# A minibinder against the probable phenolic acid decarboxylase of Vibrio cholerae

The target was the probable phenolic acid decarboxylase from Vibrio cholerae serotype O1.

Target sequence: MRFERNDLSGFLGKSFIYNYDQGWRYELYVKNATTIDYRVHSGIVGGRWVKDQTVHISRVGAAIYRVSWAEPTGTSVALTLNLEDYVVHGAIYFPRWIVDEPEKIACYQNDHLPLMEAYRDAGPIYPTHVIDSFATLIYMRDCGLNNEQVINCPPSELAEDYPFCLADKNLLPA

Starting binder sequence: DDDDDGRIRVVRLRDENGRIVAVFVFAPDDDDDDDDEDDEEYELFRRRLDRFARRNGLSVERLR

The predicted pose of the binder on its target:
Amino acid sequence: MRFERNDLSGFLGKSFIYNYDQGWRYELYVKNATTIDYRVHSGIVGGRWVKDQTVHISRVGAAIYRVSWAEPTGTSVALTLNLEDYVVHGAIYFPRWIVDEPEKIACYQNDHLPLMEAYRDAGPIYPTHVIDSFATLIYMRDCGLNNEQVINCPPSELAEDYPFCLADKNLLPA
Amino acid sequence: DDDDDGRIRVVRLRDENGRIVAVFVFAPDDDDDDDDEDDEEYELFRRRLDRFARRNGLSVERLR
């Protein structure tokens, strides 16, 4: 069966939570065709959250999407999400300075962009640390486009039973 | 008990018009051979899922 490569309607506006095989929990919101927000609940950079990250999105199967981006920190990420089989594959290329001191980016990046760029420029970048791992997609919800309420706080402020505690906030008028 | 079966269970939640609004996936921890812990994890998942469905006025499409 063919699919229209330009039809991203099955992906845009959705929020996802996925657990890497290592036990790390990540959260992704596809805010629109060029932008994501994300929140790292646990892992090497647990506590990190980011809004308005520019990305490239490609549909590579009927229910399979790639999202890739380069960060102000120098990290490069490529995710493949299979929404039919509930599988995520993540390729994350961390510069060395992050691996050495991950707490430096375990924050709300948007308040610290010049600092992130300064750390990136100071290095060291090499040798990079590569995460190349599968995750299970454990939660998916259509939250609508450009919804600033989906990711609006650090992971430390989330309830223990997140995301089960959520109401349908995307239906509330702005 | 089952070696190859419902390691993942997919639950789709629908609104009154039948539209899927959310999907939850239960994936038990397979590095633990204690079946009692898997049962407790699934029961917690079920309780939380039922609460989520009630809170949002959604119906649950049950897997077997």

All structures and effects on binding described here were computed rather than measured, so they are at best reasonable guesses.

## The binder helix beside target F164

The first candidate, R48N in the binder's helix, was predicted to bind less strongly than the starting design. R48 had formed a salt bridge with target E160 and rested against target D161 and F164, whereas the shorter, neutral asparagine touched target L166 instead. The whole pose shifted: binder E41 paired with target R25, while several strand contacts disappeared, including that of binder V25 with target L137. Arginine's reach and charge may have helped position the helix beside the target's acidic loop, and R48 was kept.

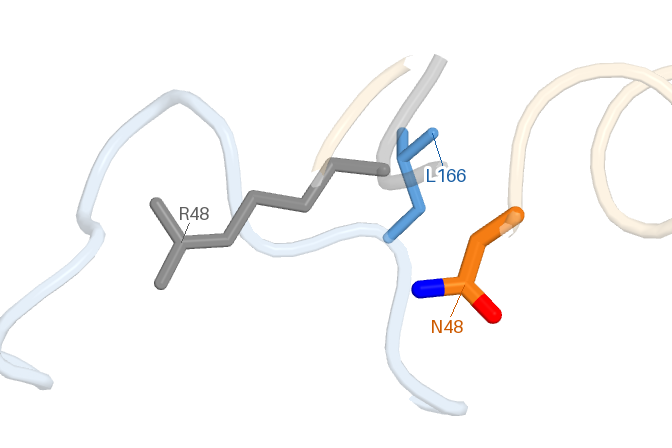
R48N near target L166, with the old binder laid onto the new pose, the old side chain in gray, the new one in orange and the target in blue. Throughout, dashed lines are the polar contacts of just the one model drawn; the text counts only contacts that most of the models share.

With L49S swapped in at the next helix position, the design ended up a slightly stronger binder in the prediction. Leucine and serine both only grazed target F164, so the local contacts did not explain the gain. Elsewhere, binder R19 gained a salt bridge with target D142 and binder A27 met target T136, while binder R12 lost its hydrogen bond to target Y86. A smaller side chain may have let the binder settle a little differently. This became the best design so far.

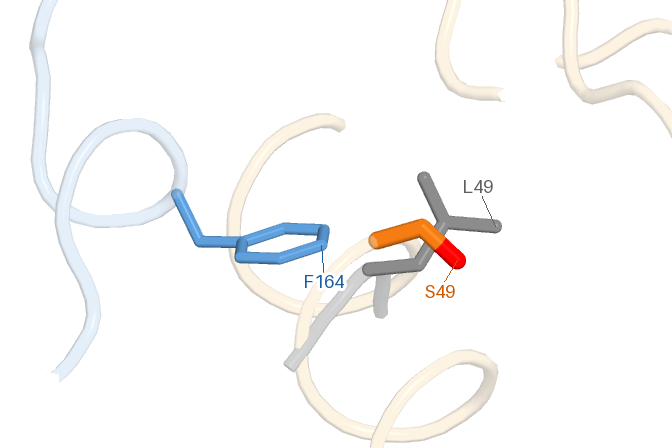
L49S beside target F164.

## The binder strand along target I138 to D142

V23I, in the binder's second strand, made no difference to modelled binding. Like valine, isoleucine lay against target Y86 and M140 and kept the backbone hydrogen bond to M140. Both residues are hydrophobic and beta-branched, which suits a strand covering a nonpolar patch. New contacts with target L172 and P173 came with the loss of the one to T136, and the substitution was not carried forward.

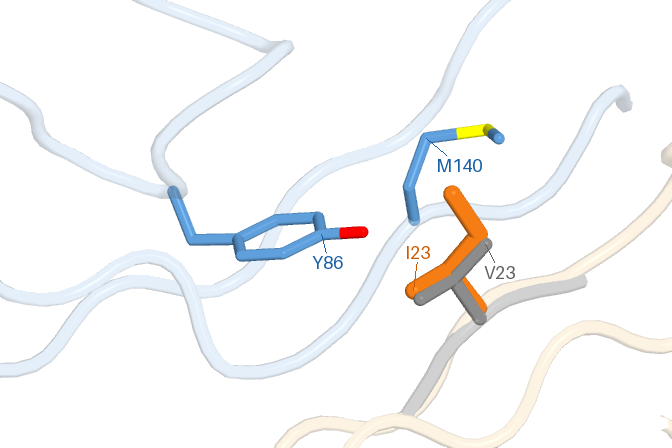
V23I with target Y86 and M140.

The predicted affinity of the A22D candidate, set against the best design so far, came out ahead. At this second-strand position, alanine had merely rested against target R141. Aspartate formed a salt bridge with that arginine and a hydrogen bond with target Y139, and packed against both. Its carboxylate apparently suited a spot where a positive charge and a hydroxyl group lay close together. A22D was kept alongside L49S.

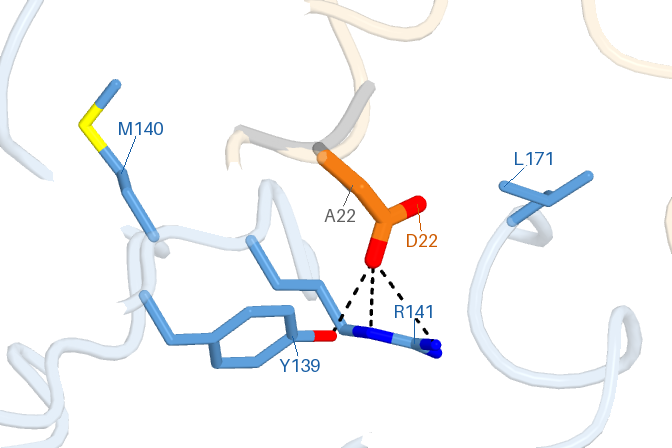
A22D among target Y139, M140, R141 and L171.

V23I, tried again with binder D22 now next to it, was predicted to leave binding about where it was. The contacts with target Y86 and M140 persisted, as did the backbone pairing. Binder D15, N56 and L58 picked up contacts with target K169, to no evident benefit, and valine stayed in place.

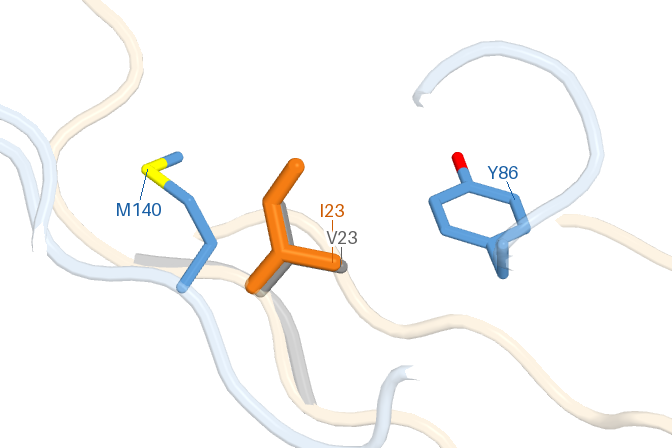
V23I against target Y86 and M140.

When the D22S candidate was assessed, its computed binding was weaker than that of the best design so far. Serine only brushed target Y139, M140 and R141, giving up both the hydrogen bond and the salt bridge. Together with the alanine result, this suggested that a small or merely polar residue was not enough, and that aspartate's charge or extra reach mattered. D22 was retained.

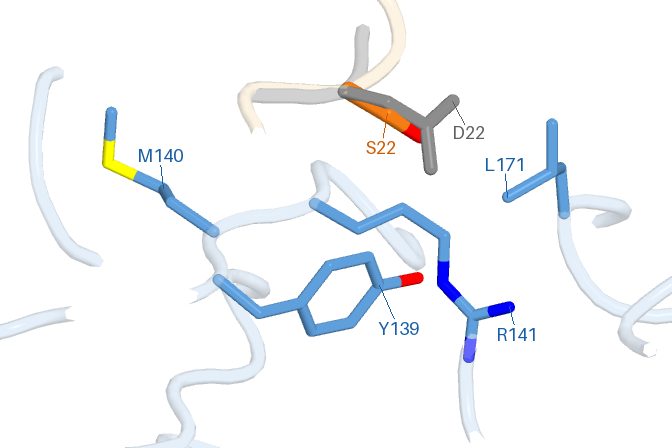
D22S with target Y139, M140, R141 and L171.

## The helix and the pairing strand

Putting S49Y into the helix left the design a far weaker binder by prediction. Serine had made only marginal contact with target F164. The tyrosine candidate could not be placed reliably on the target, so it offered no contacts to interpret. Since serine had also edged out leucine, a plausible reading was that this position had little room for bulk. The substitution was dropped.

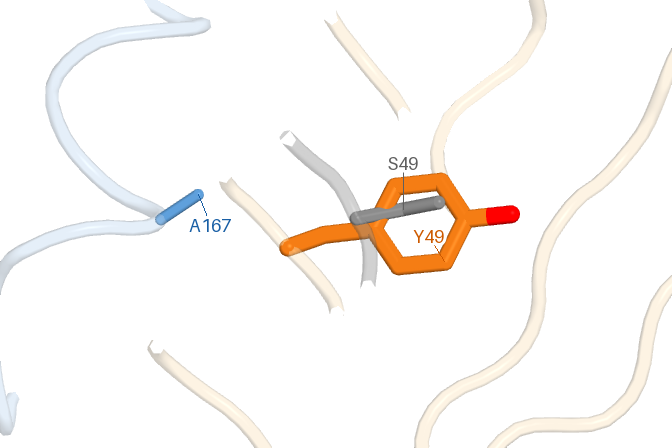
S49Y and target A167, with the old binder laid onto the new pose.

Together, V23I in the strand and S49T in the helix made the design bind the target better in the model. The contacts did not show why: I23 covered target Y86 and M140 as valine had, and T49 skimmed target F164 as serine had. V23I alone had changed little on this same background, which pointed to threonine or to the combination, but S49T was never tried alone. Both substitutions were carried forward, so the best design so far held D22, I23 and T49.

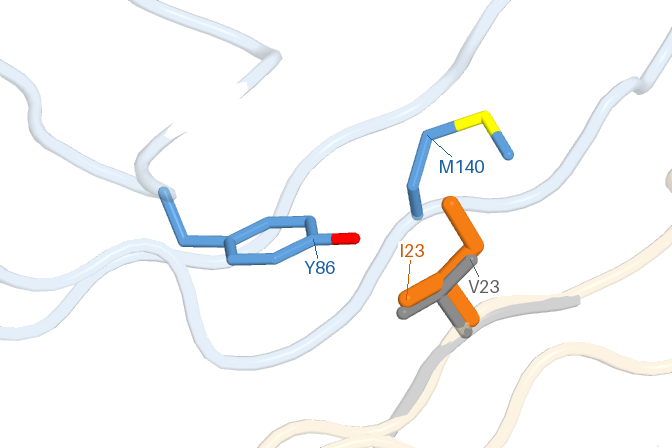
The V23I substitution beside target Y86 and M140.

For V21T, in the second strand, computed affinity came out even with the best design so far. Threonine preserved valine's backbone hydrogen bond with target D142, added a hydrogen bond to target D168, and nestled against D168 and L171. Its binder neighbour D22, however, lost the salt bridge with target R141. The gains and the loss may have cancelled, and V21 was kept.

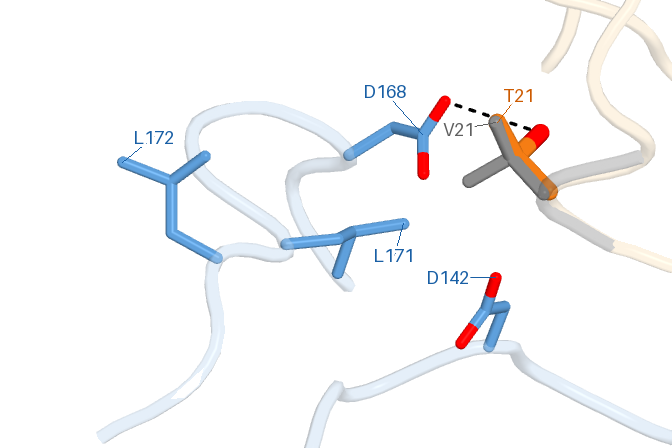
V21T among target D142, D168, L171 and L172.

## The loops and the helix surface

A27K in a binder loop, combined with N56L in the helix, probably made no difference to binding, going by the prediction. Lysine kept alanine's contact with target T136, added a hydrogen bond to it and reached target D21 for a salt bridge. Leucine leaned on target A167 just as asparagine had, and binder I8 and R12 gained contacts with target Y86. Polar contacts at an interface's edge compete with water and may have added little, though the two substitutions could also have offset each other. Neither was adopted.

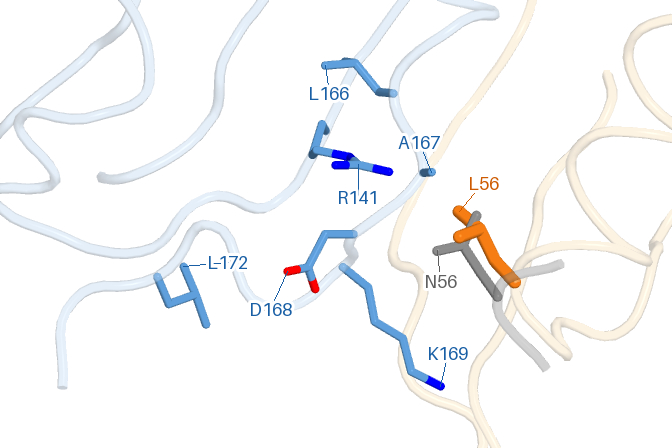
N56L with target R141, L166 to K169, and L172.

The E40R candidate was expected to bind about as strongly as the best design so far. Neither glutamate nor arginine made a lasting contact with the target from this helix position, which probably explained why reversing the charge mattered so little. Small changes elsewhere included a regained hydrogen bond from binder R12 to target Y86 and a lost contact between binder N56 and target A167. E40 stayed.

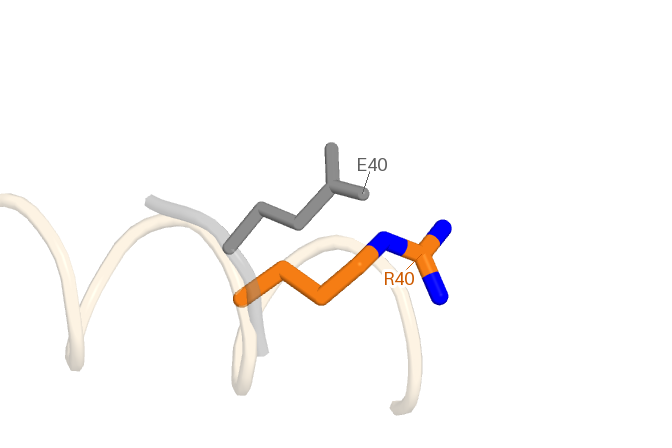
E40R, with no target residue near enough to be drawn.

With D1S at the binder's N-terminus and N56L in the helix, modelled binding ended up much like that of the best design so far. Position 1 had no stable contact with the target before or after. L56 kept the contact with target A167 and extended it to D168. This second neutral result involving N56L suggested that the target loop offered little reward for a more hydrophobic side chain there. The pair was set aside.

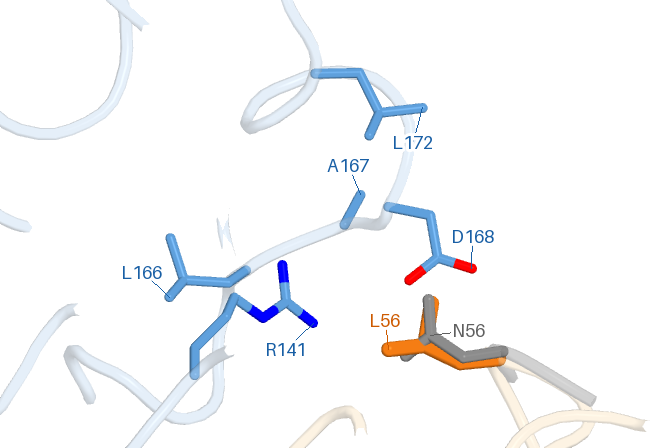
N56L near target R141, L166, A167, D168 and L172.

R19N, in the binder loop leading into the second strand, left the design binding no differently in the prediction. Arginine's salt bridge with target D142 vanished, and asparagine found no regular partner. Binder F52 also lost touch with target L166, while contacts formed elsewhere with target Y86, K169 and L172. The salt bridge thus seemed either dispensable or easily compensated. R19 was left in place.

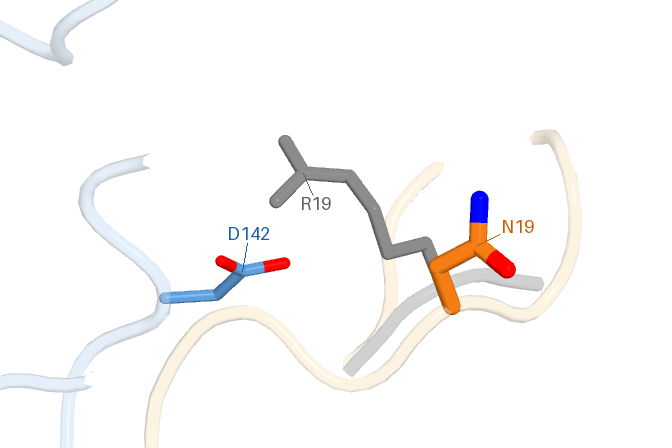
R19N beside target D142.

The predicted affinity of a candidate carrying D38N and E43R, both in the helix, came out level with the best design so far. Neither position engaged the target consistently with its old or new side chain. Binder D15 and V21 gained contacts with target L171, but making this part of the helix less negative brought no apparent advantage. Neither substitution was kept.

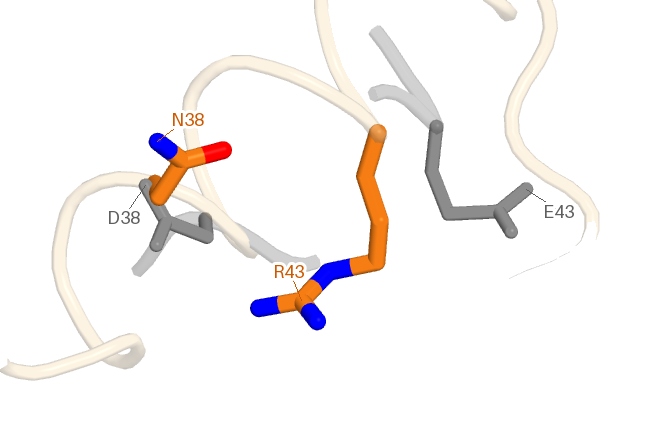
D38N and E43R, with no target residue close enough to be shown.

## The whole interface

The best design overall carried A22D, V23I and L49T relative to the start. It was predicted to bind far better than the starting design, and its interface was modelled with confidence.

Final binder sequence: DDDDDGRIRVVRLRDENGRIVDIFVFAPDDDDDDDDEDDEEYELFRRRTDRFARRNGLSVERLR

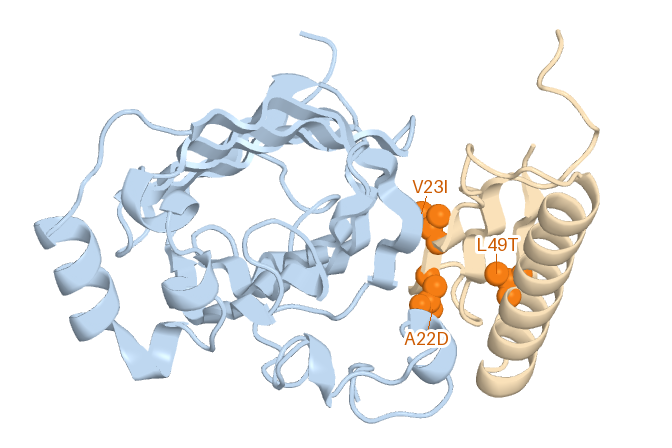
The final complex, with the target in pale blue, the binder in pale orange and the side chains changed by A22D, V23I and L49T as orange spheres.

The predictions favored a binder strand paired with the target's, with backbone hydrogen bonds from binder positions 21, 23 and 25 to target D142, M140 and I138. Hydrophobic binder residues V10, I23 and V25 gathered around target Y86, and valine did about as well as isoleucine at 23 when compared directly. Binder F24 and F52 covered target F164, although neither was varied.

The clearest predicted preferences were for aspartate at binder position 22, facing target Y139 and R141, arginine rather than asparagine at 48, beside target D161 and F164, and a small side chain at 49, where threonine combined with I23 did best. The predictions argued against alanine or serine at 22 and most strongly against a bulky tyrosine at 49. Extra contacts around the rim and charge changes away from the interface brought no predicted gain.